# Mutating a minibinder against a fasciclin domain-containing protein

The target is a fasciclin domain-containing protein from Flavobacteriaceae.

Target sequence: MRFFVPHLAFLTFLWTISMVGQGPNSDVENELLAIGFEESILSNTLNLTDHATLYSAIKAADLDNILAFDGPFTVFAPSDKAFNILFENTGSNLLKTENKSDLQALLRYHIIAGKFTASSILKALCRGNGTATFMTIQGEALTATIQGIDIVLTDSFGNSAKITTADTNRCNGVIHTIDSVILPKKMNYLP

Starting binder: MTDEERFDELADKFKDATPTDEEFEWFFDNSDRLMKKKGKTKKERYDFLRKAAPKRLKAKAKQ

Structure prediction before any mutation:
Amino acid sequence: MRFFVPHLAFLTFLWTISMVGQGPNSDVENELLAIGFEESILSNTLNLTDHATLYSAIKAADLDNILAFDGPFTVFAPSDKAFNILFENTGSNLLKTENKSDLQALLRYHIIAGKFTASSILKALCRGNGTATFMTIQGEALTATIQGIDIVLTDSFGNSAKITTADTNRCNGVIHTIDSVILPKKMNYLP
Amino acid sequence: MTDEERFDELADKFKDATPTDEEFEWFFDNSDRLMKKKGKTKKERYDFLRKAAPKRLKAKAKQ
Repeated sequence: MRFFVPHLAFLTFLWTISMVGQGPNSDVENELLAIGFEESILSNTLNLTDHATLYSAIKAADLDNILAFDGPFTVFAPSDKAFNILFENTGSNLLKTENKSDLQALLRYHIIAGKFTASSILKALCRGNGTATFMTIQGEALTATIQGIDIVLTDSFGNSAKITTADTNRCNGVIHTIDSVILPKKMNYLP
Repeated sequence: MTDEERFDELADKFKDATPTDEEFEWFFDNSDRLMKKKGKTKKERYDFLRKAAPKRLKAKAKQ
């Protein structure tokens, strides 16, 4: 039985080429994206001078549409200094990885489904006698504790990240700035 | 009693008494909204909450 499906494969191919090969957006499309973008978590990341590295990573991982328009999310956002410390300690620039899946795993580990303000995190810590666990959209848990008056996140490797600026609220969630990058276990750190 | 009046009453109570779990949870559920109505900045609200939570944990640990 000789069956050719050139039209279906051709149409799918044309759709992907059209989407990729599209020129600059029209003024109307840019205006609509700007309205949603201005109120999104992604817009807040752009407006914070201390998060250029995170913004670049989000774009490289193709997570920008999710963070612009979906949600609600809670994002634990490492500062640029936090990324620089990570790169110095590991000798590796994770943003230069050819493996987009590993970059997505790293970034998804910083994102919780739902809107968890500092108040709700602290309430969870009190219910848990100083400890609370949050499931990331990576499917790996983060542990929160109180150390002194600070909310501290701990990854599966025991690395700690302190919340330095809390409760940057947006229409699709909340952003908490952290002073260190947290690492998922299910990521290939070897070239 | 209004939410504002209850919030002020609990804030005063917590200066020298251990809240019940229900009082603590109500307070934390409503504190951000009510402090915003009072004109508190984001930093002032966060600093208040993160100072209150360790006091609650110390009180529970004595039980």

All structures and binding effects here are computed rather than measured, and may be mistaken.

1. Problem: In helix 3, binder A53 rests against target L122. Which way does A53K shift affinity? Solution: Downward; predicted affinity drops, and the starting design remains the baseline. No reliable pose emerges, but a long, charged lysine probably suits this hydrophobic spot poorly.

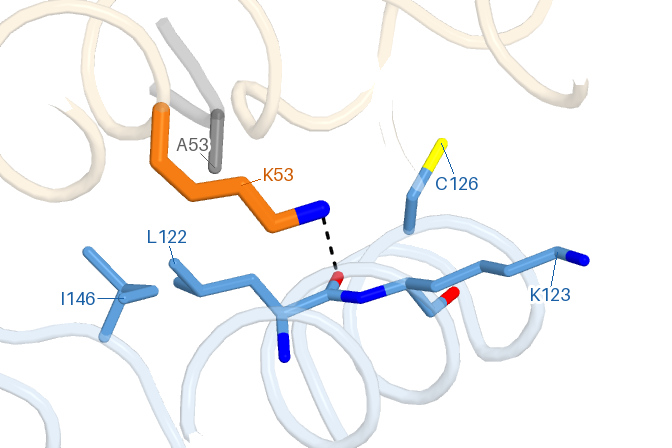
A53K near target L122, K123, C126 and I146, with the old side chain gray, the new one orange and target residues blue. In every panel, a dashed line is a polar contact in that particular model; the discussion ignores those that don't recur across predictions.

2. Problem: Binder R50, in helix 3, lies against target I149 and forms a salt bridge with D150. Does R50H loosen the binder's hold? Solution: Yes, the predicted hold is far weaker, and the baseline stays. The complex cannot be modelled with confidence. Histidine, shorter and mostly neutral, presumably cannot replace arginine's reach and charge.

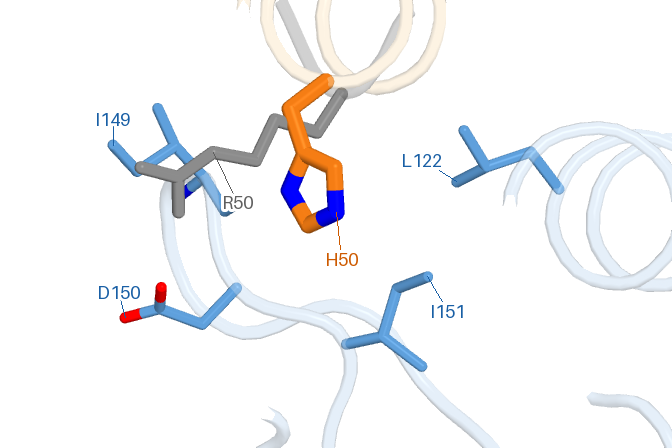
R50H near target L122, I149, D150 and I151.

3. Problem: In helix 2, binder F28 contacts target S119, L122 and K123, and its backbone hydrogen-bonds to S119. How does predicted affinity change with F28Q? Solution: It falls sharply, so F28 stays. There is no trustworthy pose, though a polar amide is probably a poor substitute for the ring covering this patch.

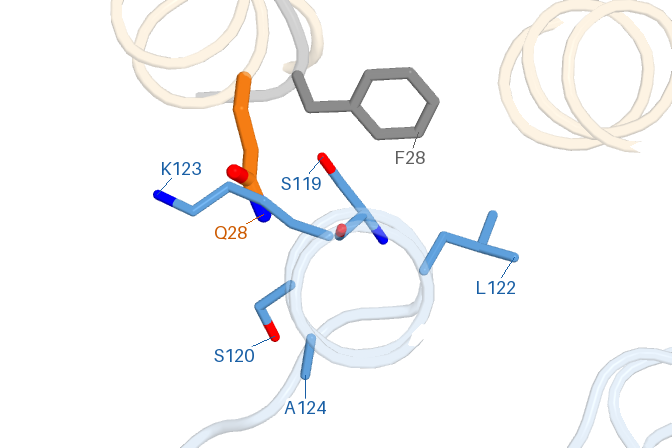
F28Q laid onto the earlier design's pose, near target S119, L122 and K123.

4. Problem: Binder E25, in helix 2, touches target K123 and pairs with R127, while binder P54, in helix 3, meets target I149. Do E25D and P54A together favour complex formation? Solution: It is strongly favoured in the prediction, and this design becomes the baseline. Both new residues keep the old contacts, and binder R50 gains a hydrogen bond to the target's I149 backbone. Removing proline may steady helix 3, but neither mutation can be credited alone.

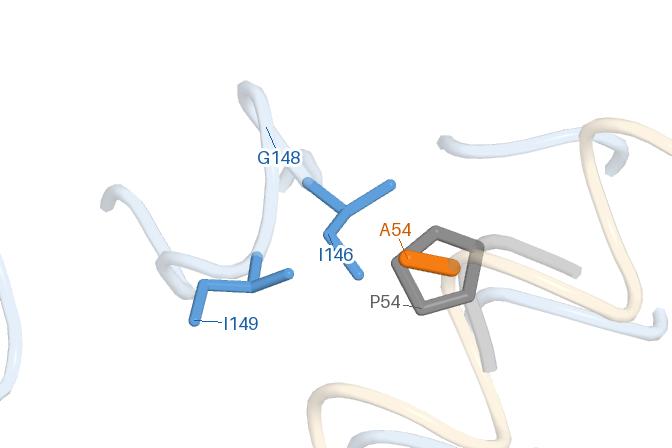
P54A near target I146, G148 and I149.

5. Problem: Binder F28 covers target S119, L122 and K123, and binder L57, in helix 3, meets target C126, N129, G130 and I146. In which direction do F28W and L57F move affinity? Solution: Downward; affinity is expected to drop, and neither is kept. W28 hydrogen-bonds to target S119, F57 loses target C126, and binder Y46 loses its hydrogen bond to the target's I163 backbone. Either larger side chain may disturb the fit.

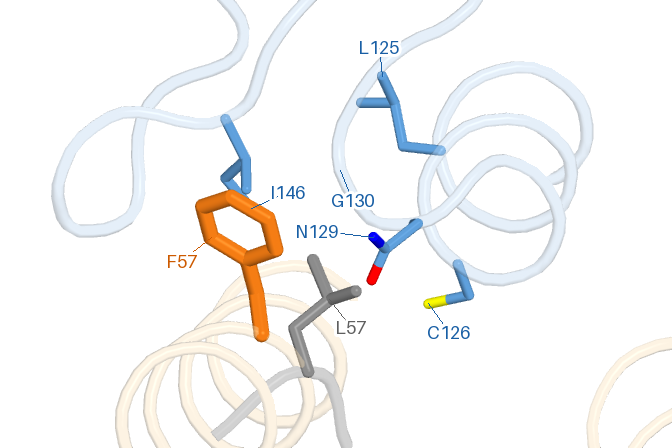
L57F near target C126, N129, G130 and I146.

6. Problem: In helix 3, binder K42 lies along target A166 and D167 and hydrogen-bonds to T168, while binder A53 touches target L122. Do K42S and A53V weaken the hold? Solution: No, the predicted hold is about the same, and the baseline stands. S42 hydrogen-bonds to the target's D167 backbone, and V53 adds target I146 as binder L57 loses it. Gains and losses may cancel.

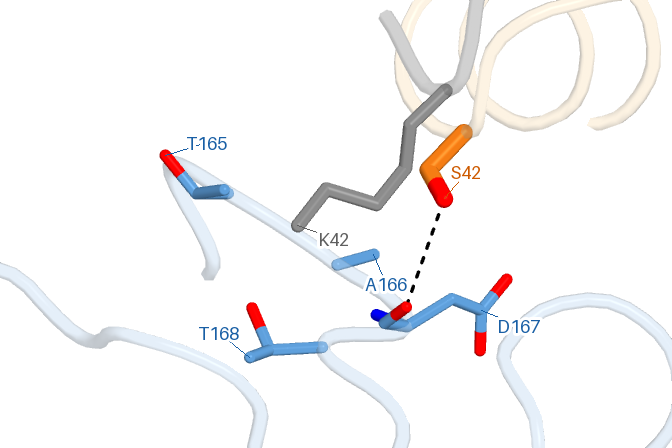
K42S near target A166, D167 and T168.

7. Problem: In helix 3, binder R56 leans on target C126, which binder K60 only grazes. What happens to predicted affinity with R56Q and K60L? Solution: It holds roughly steady, and neither is adopted. Q56 and L60 touch the target much as before, suggesting that neither positive charge matters greatly.

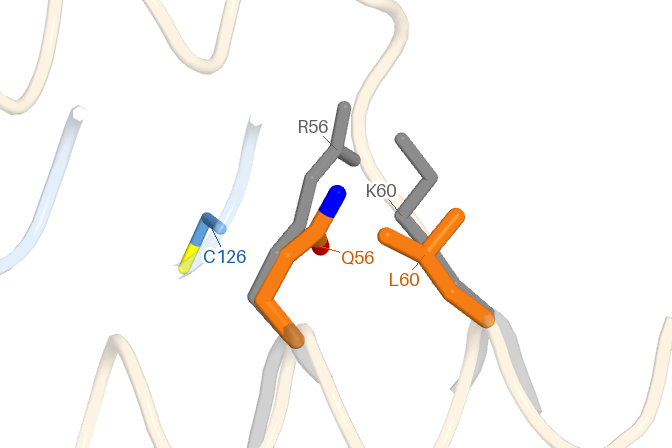
R56Q and K60L near target C126.

8. Problem: Binder F24, in helix 2, and binder R56 both touch target C126. Is complex formation favoured or disfavoured by F24E with R56W? Solution: Favoured, as modelled, and both join the baseline. E24 still touches C126, W56 makes no consistent target contact, and binder D21 gains a salt bridge and a backbone hydrogen bond with target R127. More negative charge near R127 may help, although the mutations' effects cannot be separated.

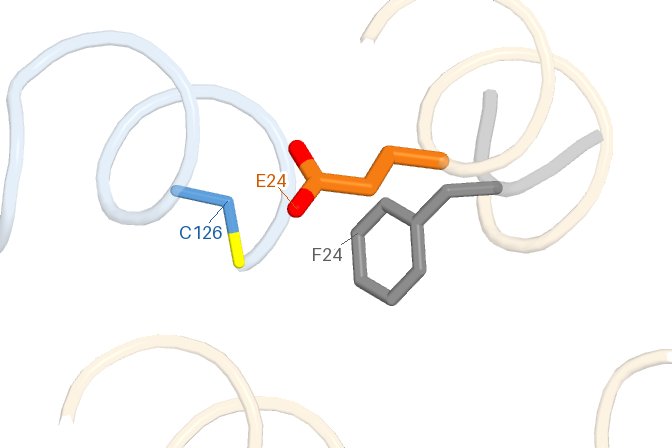
F24E near target C126.

9. Problem: In helix 2, binder E24 touches target C126, and binder D29 lies against target K123 in a salt bridge. Which way do E24G and D29T shift affinity? Solution: Neither way; predicted affinity is about unchanged, so the baseline remains. G24 loses steady contact, T29 hydrogen-bonds to target K123, and binder W56 and K60 reach target C126 and N129, respectively. These additions may offset the lost charges.

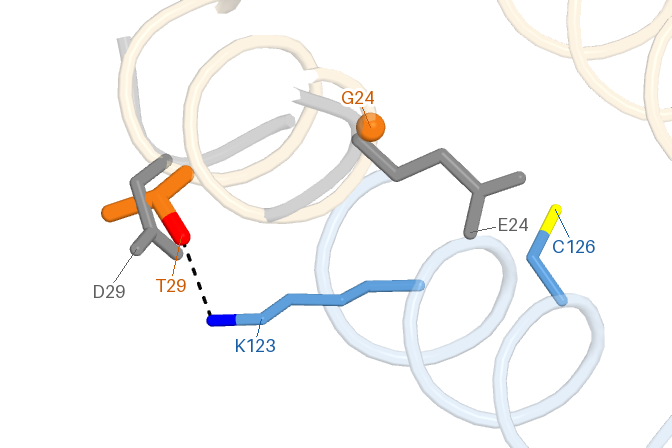
D29T and E24G near target K123 and C126.

10. Problem: Binder D47, in helix 3, has no lasting contact with the target. Does D47L reduce the hold? Solution: No, the predicted hold becomes firmer, and L47 enters the baseline. Leucine only brushes target I149, but binder Y46 regains its hydrogen bond to the target's I163 backbone, and binder R50 meets target I151. The benefit may be indirect, since leucine favours helices and removes a negative charge from the vicinity of target D150.

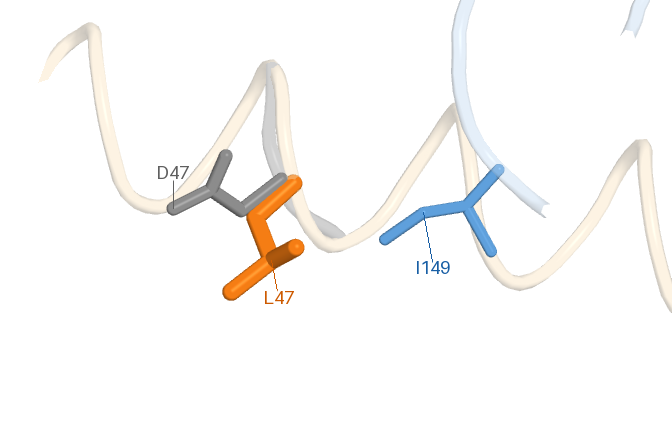
D47L near target I149.

11. Problem: Binder D25 forms salt bridges with target K123 and R127, while binder F28 covers target S119, L122, K123 and C126. How does predicted affinity respond to D25V with F28Q? Solution: It falls steeply, and both are discarded. V25 scarcely reaches R127, Q28 keeps only K123, and binder D21 lets go of R127. F28Q was already damaging alone, so the share due to D25V is unknown.

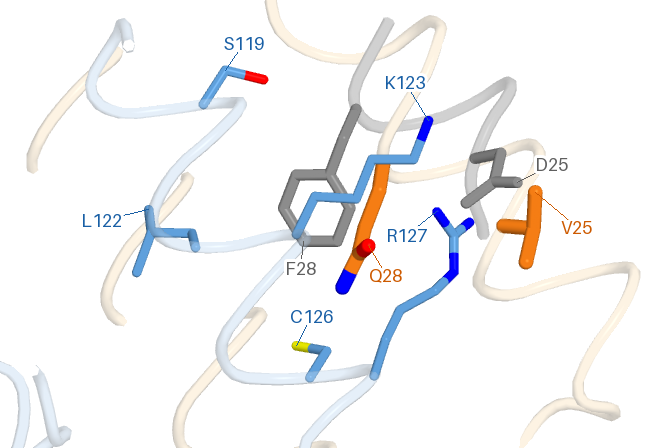
F28Q and D25V near target S119, L122, K123, C126 and R127.

12. Problem: Binder L49, within helix 3, sits against target S119. Does L49P favour or disfavour complex formation? Solution: It is predicted to be heavily disfavoured, so L49 stays. P49 touches target L122 instead, while binder K42 and Y46 lose their packing against target D167 and A118, respectively. Proline lacks a backbone amide hydrogen and probably distorts the helix that positions them.

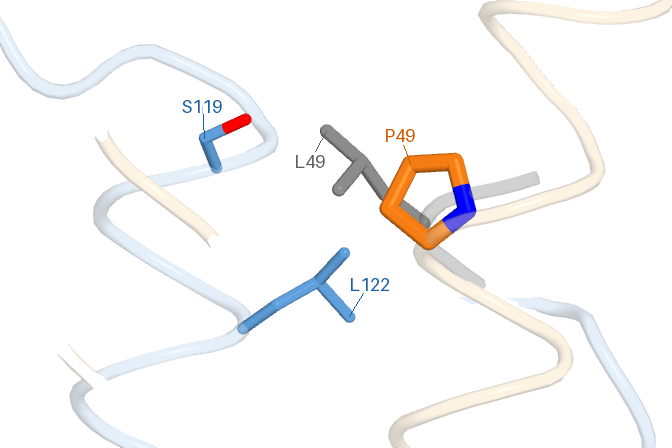
L49P near target S119 and L122.

13. Problem: Binder D21, in helix 2, engages target R127 through packing, a salt bridge and a backbone hydrogen bond. In which direction does D21P move affinity? Solution: Neither; computed affinity is much the same, and the baseline is retained. P21 hardly meets R127, and binder E24 loses its own salt bridge to it. These contacts seem dispensable, and proline is often tolerated near the start of a helix.

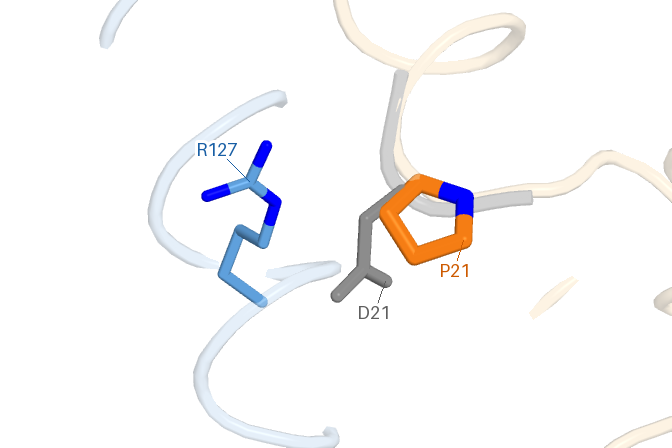
D21P near target R127.

14. Problem: In the baseline, binder E24 forms a salt bridge with target R127. Does E24W loosen the hold? Solution: Yes, the modelled hold is greatly reduced, and E24 stays. W24 settles against target C126, and binder D21 loses its packing and hydrogen bond with R127. Similar losses were tolerated with D21P, so they explain little. Bulk may be the trouble, since glycine was accommodated here and phenylalanine was replaced in an improved design.

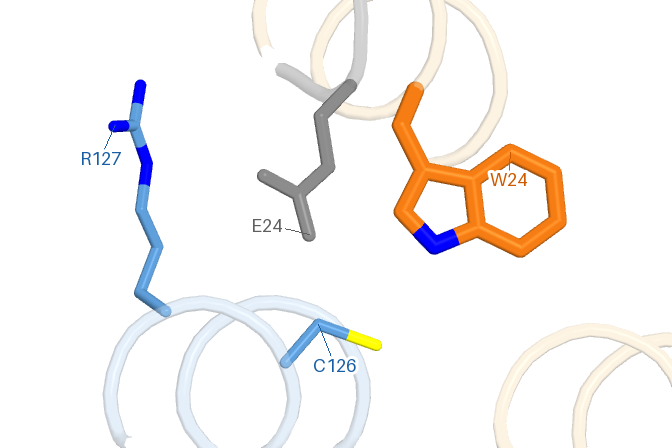
E24W near target C126 and R127.

15. Problem: The ring of binder F28 spans target S119, L122, K123 and C126. What change in predicted affinity follows F28D? Solution: It falls a long way, and the baseline stands. D28 keeps the backbone hydrogen bond to S119 but packs only against K123. As with glutamine, the likely cost is lost hydrophobic cover.

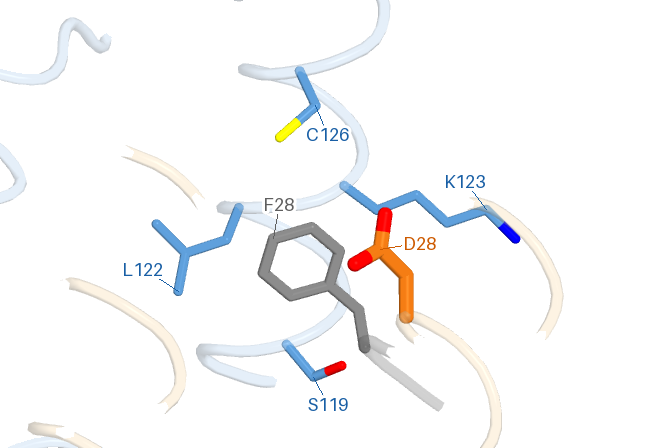
F28D near target S119, L122, K123 and C126.

The best overall is design 10, which carries F24E, E25D, D47L, P54A and R56W. It is predicted to bind far better than the start, with a confidently modelled interface.

Final binder: MTDEERFDELADKFKDATPTDEEEDWFFDNSDRLMKKKGKTKKERYLFLRKAAAKWLKAKAKQ

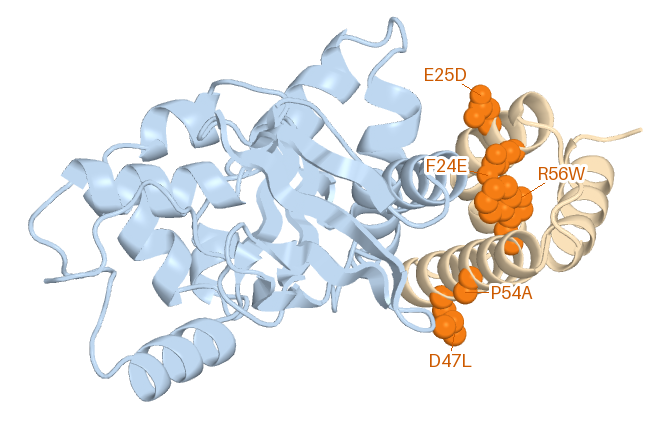
The final complex, with the target pale blue, the binder pale orange and side chains that differ from the start as orange spheres.

What does this target want from a binder? The predictions favour phenylalanine at binder position 28, covering target S119, L122, K123 and C126, and arginine at 50, reaching target I149 and D150. They favour an unbroken helix 3, with leucine at 47 and 49 and small nonpolar residues at 53 and 54. Binder Y46 also lies against target A118, I151, I163 and A166, though no mutation tests it. Acidic residues on helix 2 complement target K123 and R127, but several appear replaceable. The predictions argue against glutamine or aspartate at binder position 28, histidine at 50, lysine at 53, tryptophan at 24 and proline at 49.